# Mutating a minibinder against a 4,5-dioxygenase

The target is a 4,5-dioxygenase from Pseudomonadota.

Target sequence: MSDRPSDSEGVDRPDAVPSATPGGIKSVGGTGASPATTGGGIEGWHAHLYYATPEERAVAAEIREAIAALFPAAMLGRWRDQPVGPHPMAMYQVPFTPELLPALLPWLALNRRGLTVLVHPETGRQRADHSAHALWLGAVLPLKLDSLPE

Starting binder: MRITEEEFRAAFSPAEIAIIEAGNFDAANDELDKLDLPDEEFNAIDALLQRYPSARFYPSGGYLYFVYDRDGRREYERIPEGEVAAFAREFLQ

Every structure and every change in binding described here is predicted, not measured.

## A47M and L49A

Relative to the starting design, A47M with L49A seems to disfavor complex formation in the model. The binder's Leu49 rests against the target's Val84, a hydrophobic contact that the shorter alanine loses. Ala47 only grazes the target's Gln82, and methionine finds no lasting partner. Losing the Val84 contact is a plausible cause, but the mutations are not tested separately. Neither is kept.

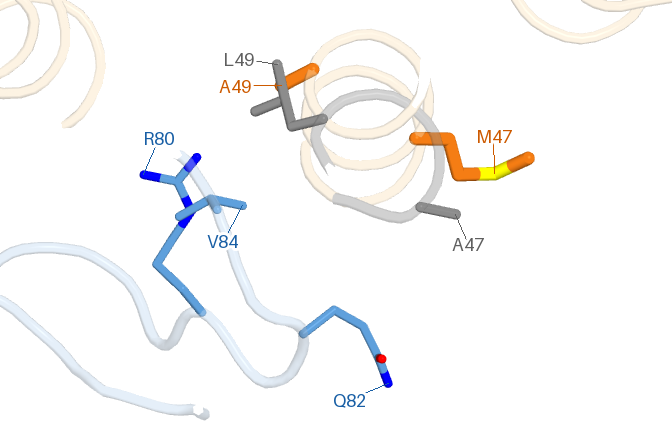
L49A and A47M near the target's Arg80, Gln82 and Val84, with old side chains in gray, new ones in orange and target residues in blue. Only one of the repeated predictions is pictured each time, with dashes for its possible hydrogen bonds; some don't hold up in repeat predictions, and the text doesn't count them.

## L32F

The model estimates that L32F sharply diminishes binding. Leu32, in the binder's third helix, has no steady contact with the target, yet with phenylalanine the complex cannot be placed reliably. Lost contacts don't explain this, though the larger ring may disturb the binder's own packing. Leucine stays.

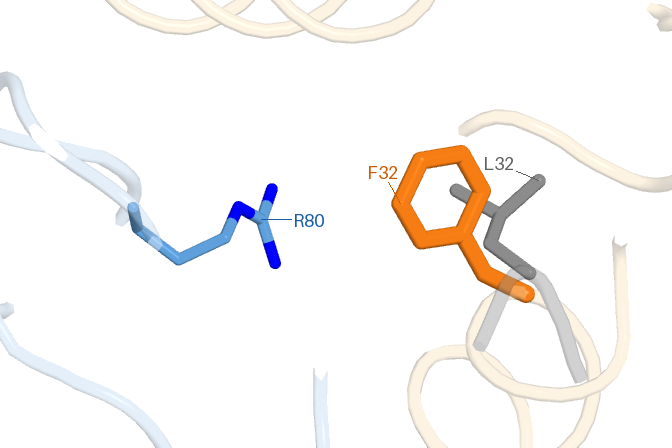
L32F near the target's Arg80, with the variant overlaid on the earlier pose.

## D33E

D33E is predicted to be a large improvement. In the binder's third helix, Asp33 only leans on the target's Gly77. Glutamate keeps that contact and also lies against the target's Arg78 and Gln93, hydrogen-bonds to Gln93 and the Arg78 backbone, and forms a salt bridge with Arg80. The charge is unchanged, so the gain probably comes from reach: an extra methylene carries the carboxylate to partners that aspartate misses.

The binder also shifts, and its Asn24 and Asp26 gain hydrogen bonds to the target's Gln126 while some other contacts lapse. This becomes the best design so far.

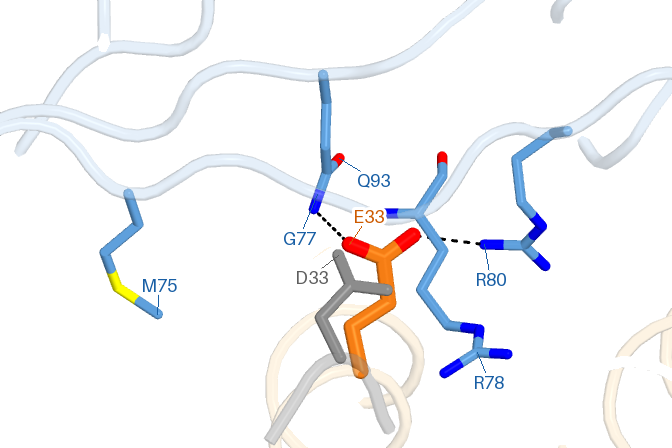
D33E with the target's Met75, Gly77, Arg78, Arg80 and Gln93.

## N29T

The N29T variant is expected to bind much worse than the best design so far. The binder's Asn29, a helical turn from Glu33, hydrogen-bonds to the target's Arg80, whereas threonine hardly reaches Arg80 or Gln93. The binder moves, losing Glu33's salt bridge and the new hydrogen bonds to Gln126. A short side chain that branches near the backbone may fill this spot poorly, and the mutation is dropped.

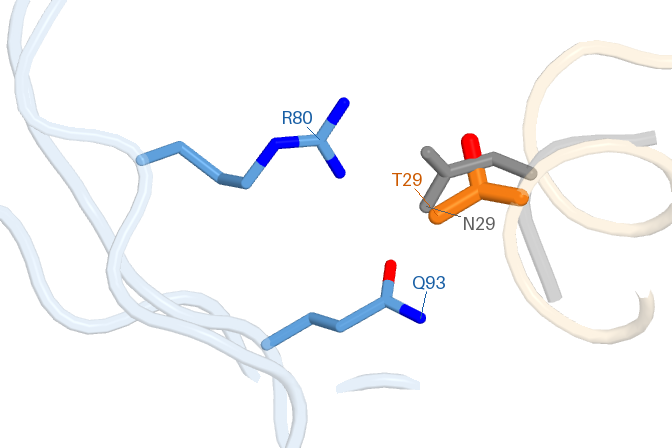
N29T beside the target's Arg80 and Gln93.

## D46F

Predicted binding with D46F worsens greatly. Asp46, in the binder's fourth helix, forms a salt bridge with the target's Arg80. Phenylalanine replaces that charge with a bulky ring, and no convincing bound arrangement emerges. Arg80 appears to favor an acidic partner here, so aspartate stays.

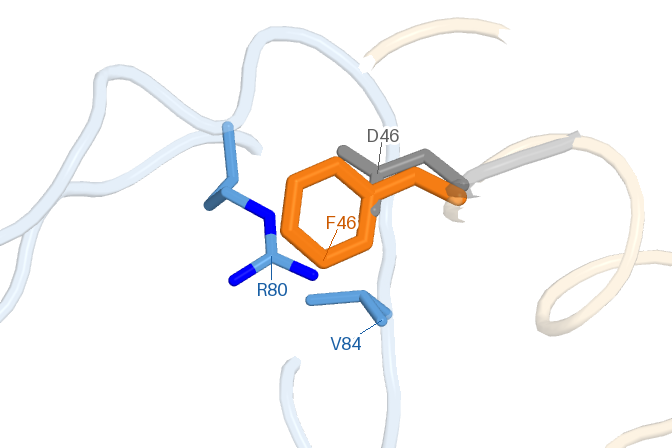
D46F near the target's Arg80 and Val84, with the variant overlaid on the earlier pose.

## N29L

Introducing N29L into the binder increases its predicted affinity. Leucine gives up asparagine's hydrogen bond to the target's Arg80 and instead nestles against Arg80 and Gln93, whose long side chains offer nonpolar surface. Taken with the threonine result, this suggests that filling the space matters more than hydrogen bonding.

The pose adjusts too, with the backbone of the binder's Ala22 and Gly23 taking over from Asn24 and Asp26 in hydrogen bonding to the target's Gln126. N29L joins D33E in the best design so far.

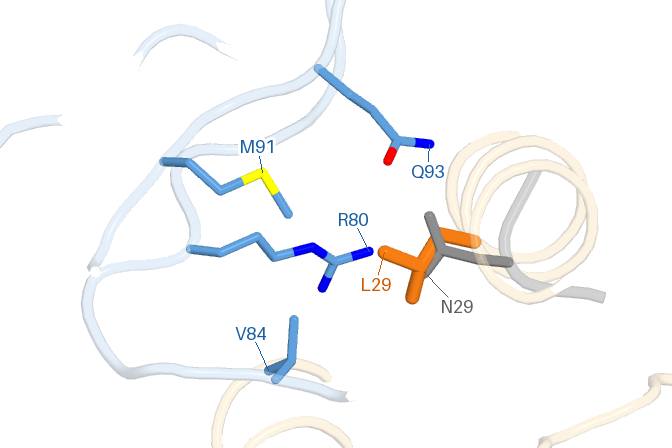
N29L among the target's Arg80, Val84, Met91 and Gln93.

## G23I and Q50S

Relative to the best design so far, G23I with Q50S seems to favor complex formation in the model. In the binder's loop, Ile23 keeps the backbone hydrogen bond that glycine makes to the target's Gln126. In the fourth helix, Gln50 lies against the target's Gln82 and Pro83, while the smaller serine hydrogen-bonds to the Pro83 backbone.

As the binder resettles, its Arg56 gains a hydrogen bond to Gln126 and its Ala22 loses one. Either mutation could be responsible for the improvement, and both are carried forward.

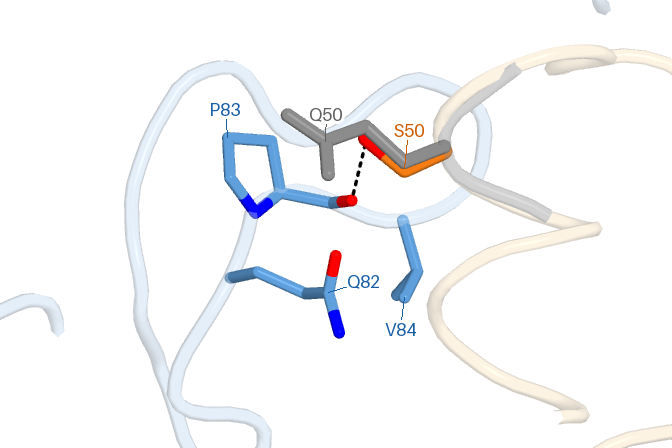
Q50S beside the target's Gln82, Pro83 and Val84.

## D26I and A47V

The model estimates that D26I with A47V severely diminishes binding, and it cannot dock the variant with confidence. The binder's Asp26 sits in a polar pocket, hydrogen-bonding to the target's His48, His87, His120 and His130 and, through the backbone, to Gln93. Isoleucine's side chain cannot form hydrogen bonds. Since the binder's Ala47 only brushes the target's Gln82, D26I is the likelier cause, though this pair cannot prove it. Both are discarded.

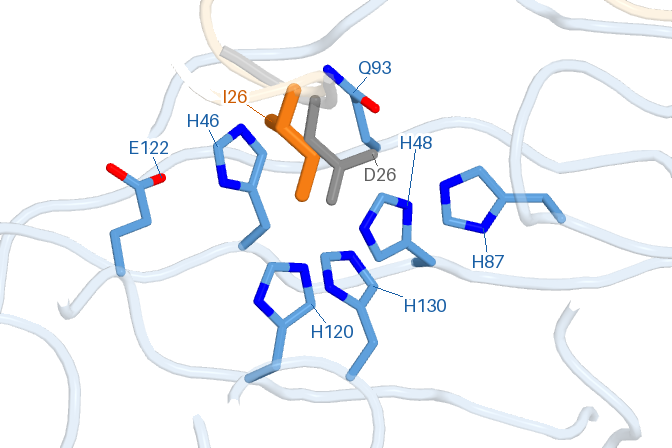
D26I near the target's His46, His48, His87, Gln93, His120, Glu122 and His130, with the variant overlaid on the earlier pose.

## D26L

D26L is likely a major setback for predicted binding, again leaving no reliable pose. This time the binder's Asp26 is changed alone. Leucine has roughly aspartate's shape but nothing polar to offer the target's histidines, which suggests that the carboxylate is what counts. Asp26 stays.

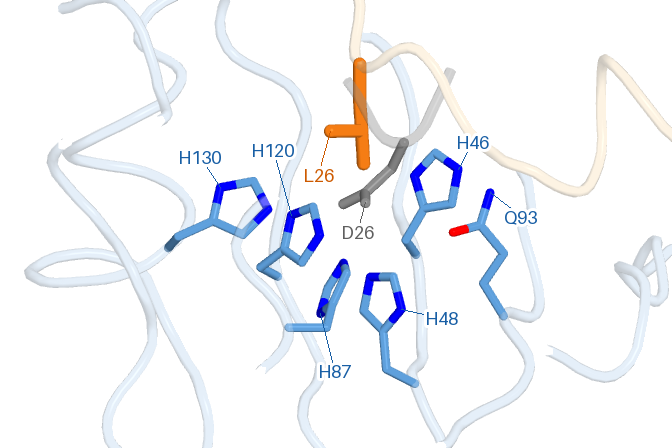
D26L near the target's His46, His48, His87, Gln93, His120 and His130, with the variant overlaid on the earlier pose.

## A27T

The A27T variant is predicted to bind about as well as the best design so far. Ala27, in the binder's third helix, just skims the target's His46. Threonine adds a hydrogen bond to the target's Glu122 as the pose shifts, but that bond may merely replace ones made with water. The mutation is not adopted.

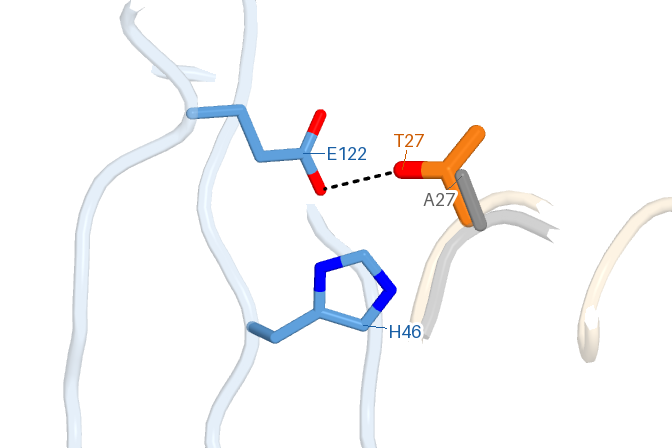
A27T beside the target's His46 and Glu122.

## F42D

Computed binding with F42D holds about level. Phe42, in the binder's fourth helix, lies against the target's Arg78. Aspartate maintains contact and adds a salt bridge, with some movement of the binder. Arginine can pair with either an aromatic ring or a carboxylate, so this may be an even trade. Phenylalanine stays.

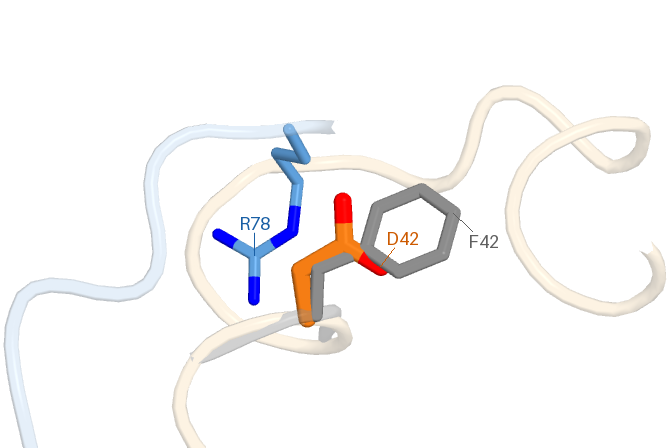
F42D beside the target's Arg78.

## E33P

Introducing E33P into the binder greatly decreases its predicted affinity, and no trustworthy complex forms. Proline removes the carboxylate with which Glu33 engages the target's Arg80 and the Arg78 backbone. It also lacks the backbone NH that a helix relies on, so it may distort the third helix. Glutamate is retained.

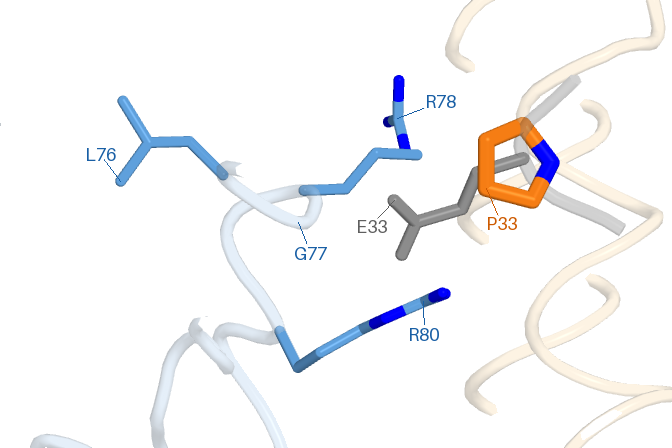
E33P near the target's Leu76, Gly77, Arg78 and Arg80, with the variant overlaid on the earlier pose.

## F42Y

Compared with the best design so far, F42Y seems to leave modelled complex formation essentially unaffected. The pose shifts, but tyrosine rests on the target's Arg78 as phenylalanine does, and its hydroxyl finds no new partner. As with aspartate, the position looks tolerant, and the mutation is not kept.

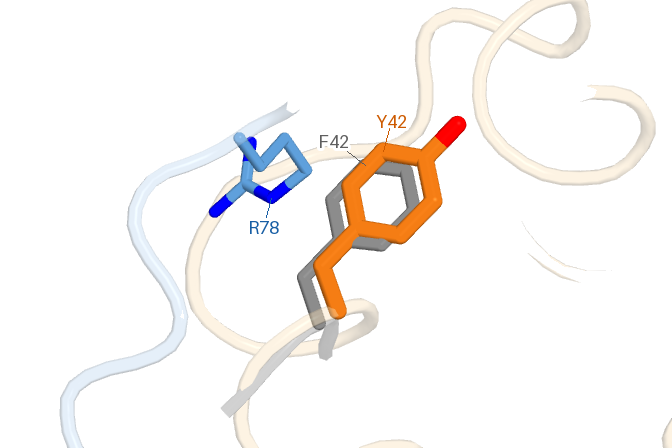
F42Y beside the target's Arg78.

## F25L and P53Q

The model estimates that F25L with P53Q strongly diminishes binding. The binder's Phe25 covers the target's loop at Val84, Gly85 and Pro86. Leucine keeps Gly85 and the backbone hydrogen bond to Gln126, but trades Val84 and Pro86 for Ser147 and Leu148. The binder's Pro53 touches the target's Gly85 and Lys144, whereas glutamine meets Ser147.

In the shifted pose, the binder's Leu49 also loses its backbone hydrogen bond to Gly85. The grip on this target loop appears to loosen, though the blame cannot be divided between the mutations. Neither is kept.

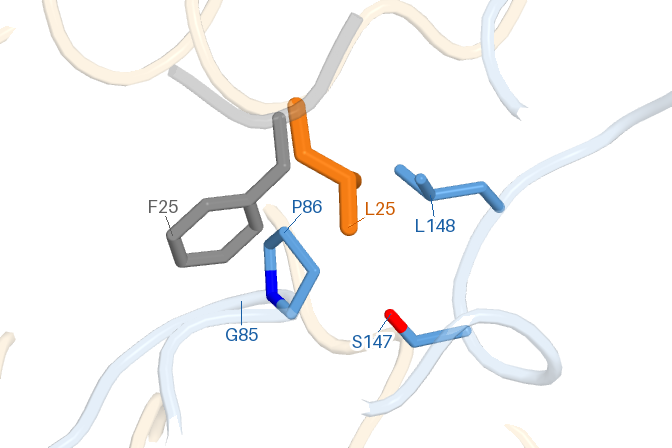
F25L near the target's Gly85, Pro86, Ser147 and Leu148, with the old binder overlaid on the new pose.

## F25D and N43V

F25D with N43V is likely a large setback, with no dependable complex predicted. Aspartate puts a small, charged group where the binder's Phe25 covers the largely nonpolar surface of the target's Val84, Gly85 and Pro86. The binder's Asn43 has only glancing contact with the target's Arg78 and Gln82. Losing the ring is the more plausible cause, although no variant changes Phe25 alone. Both mutations are dropped.

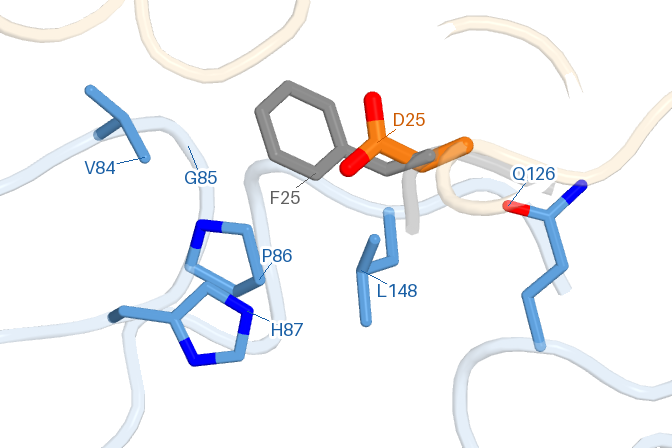
F25D near the target's Val84, Gly85, Pro86, His87, Gln126 and Leu148, with the variant overlaid on the earlier pose.

## D26F

The D26F variant is expected to bind far worse, and the model finds no credible placement for it. Like isoleucine and leucine, phenylalanine cannot reproduce Asp26's hydrogen bonds to the target's histidines, and its ring may also crowd the pocket. Aspartate remains.

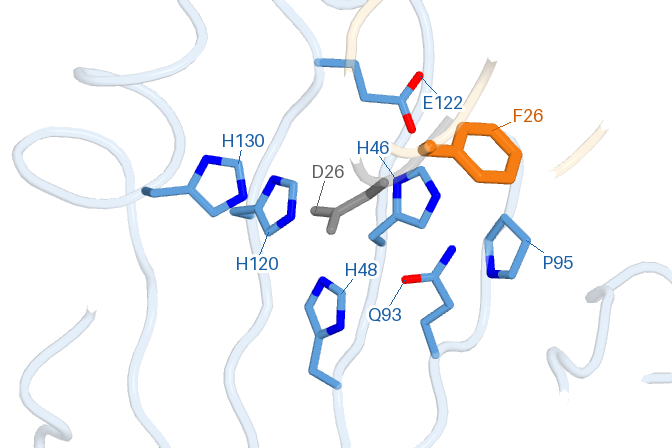
D26F near the target's His46, His48, Gln93, Pro95, His120, Glu122 and His130, with the variant overlaid on the earlier pose.

## F12M and F42Y

Predicted binding with F12M and F42Y is roughly unchanged. Position 12, in a binder loop, makes no lasting target contact as either phenylalanine or methionine. The pose moves, but Tyr42 again lies on the target's Arg78. Since F42Y alone is also neutral, F12M appears to add little, and neither is adopted.

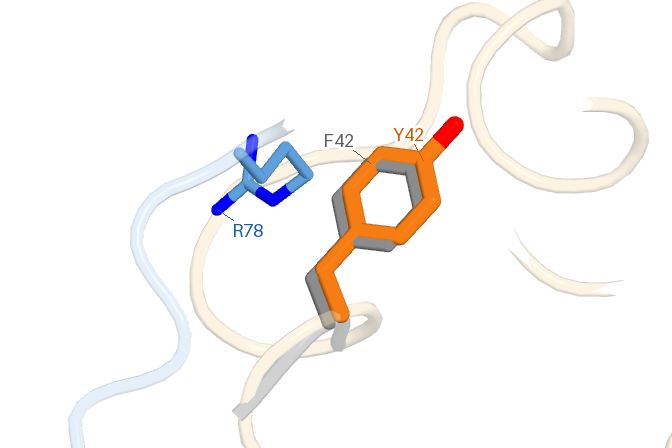
F42Y beside the target's Arg78.

## L49V and R56F

Introducing L49V and R56F into the binder sharply decreases its predicted affinity and leaves its position on the target uncertain. The binder's Leu49 contacts the target's Val84 and forms a backbone hydrogen bond with Gly85; valine is shorter and less suited to a helix. Arg56, on the binder's first strand, hydrogen-bonds to the target's Gln126, which a phenylalanine side chain cannot do. Either change could be responsible, and both are discarded.

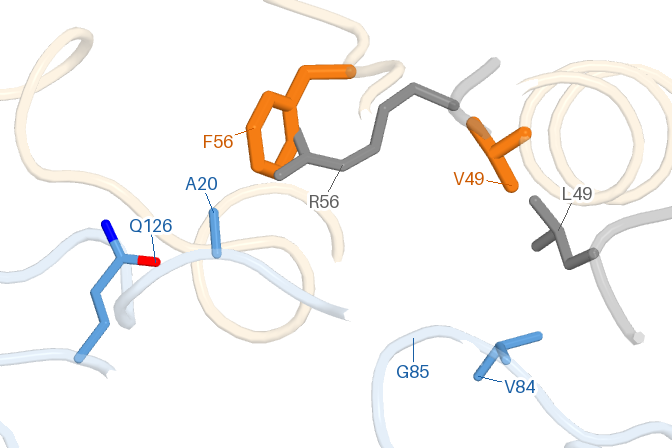
R56F and L49V with the target's Ala20, Val84, Gly85 and Gln126.

## What this target wants from a binder

The best design overall carries G23I, N29L, D33E and Q50S. It has a confidently modelled interface and is predicted to bind far better than the starting design.

Final binder: MRITEEEFRAAFSPAEIAIIEAINFDAALDELEKLDLPDEEFNAIDALLSRYPSARFYPSGGYLYFVYDRDGRREYERIPEGEVAAFAREFLQ

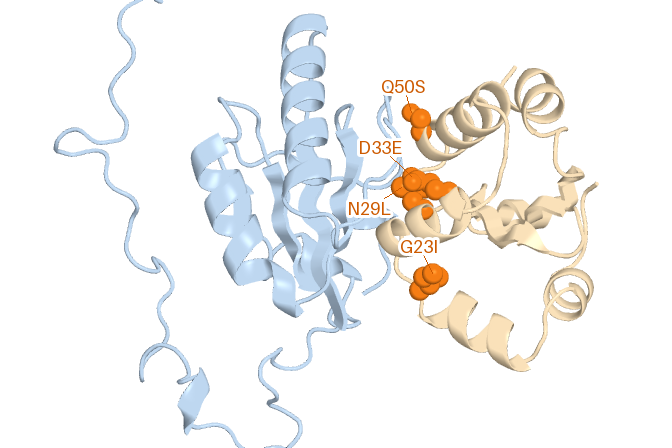
The final complex, with the target in pale blue, the binder in pale orange and side chains that differ from the start as orange spheres.

The predictions favor well-placed acidic side chains on the binder: Asp26 in the target's histidine pocket, and Glu33 and Asp46 paired with its Arg80. At position 33, glutamate's extra length appears important. At position 29 they favor leucine, filling the space against the target's Arg80 and Gln93.

The target's loop from Pro83 to Pro86 is met by the binder's Phe25, Leu49 and Pro53 and by Ser50's hydrogen bond, while its Gln126 bonds to Arg56 and the backbone at Ile23 and Phe25. The predictions favor keeping these residues, although the evidence comes only from paired mutations.

They disfavor hydrophobic replacements for the binder's Asp26, phenylalanine at 32 or 46, threonine at 29 and proline at 33. Positions 27 and 42 tolerate the changes tried, but a new hydrogen bond or salt bridge there brings no clear predicted gain.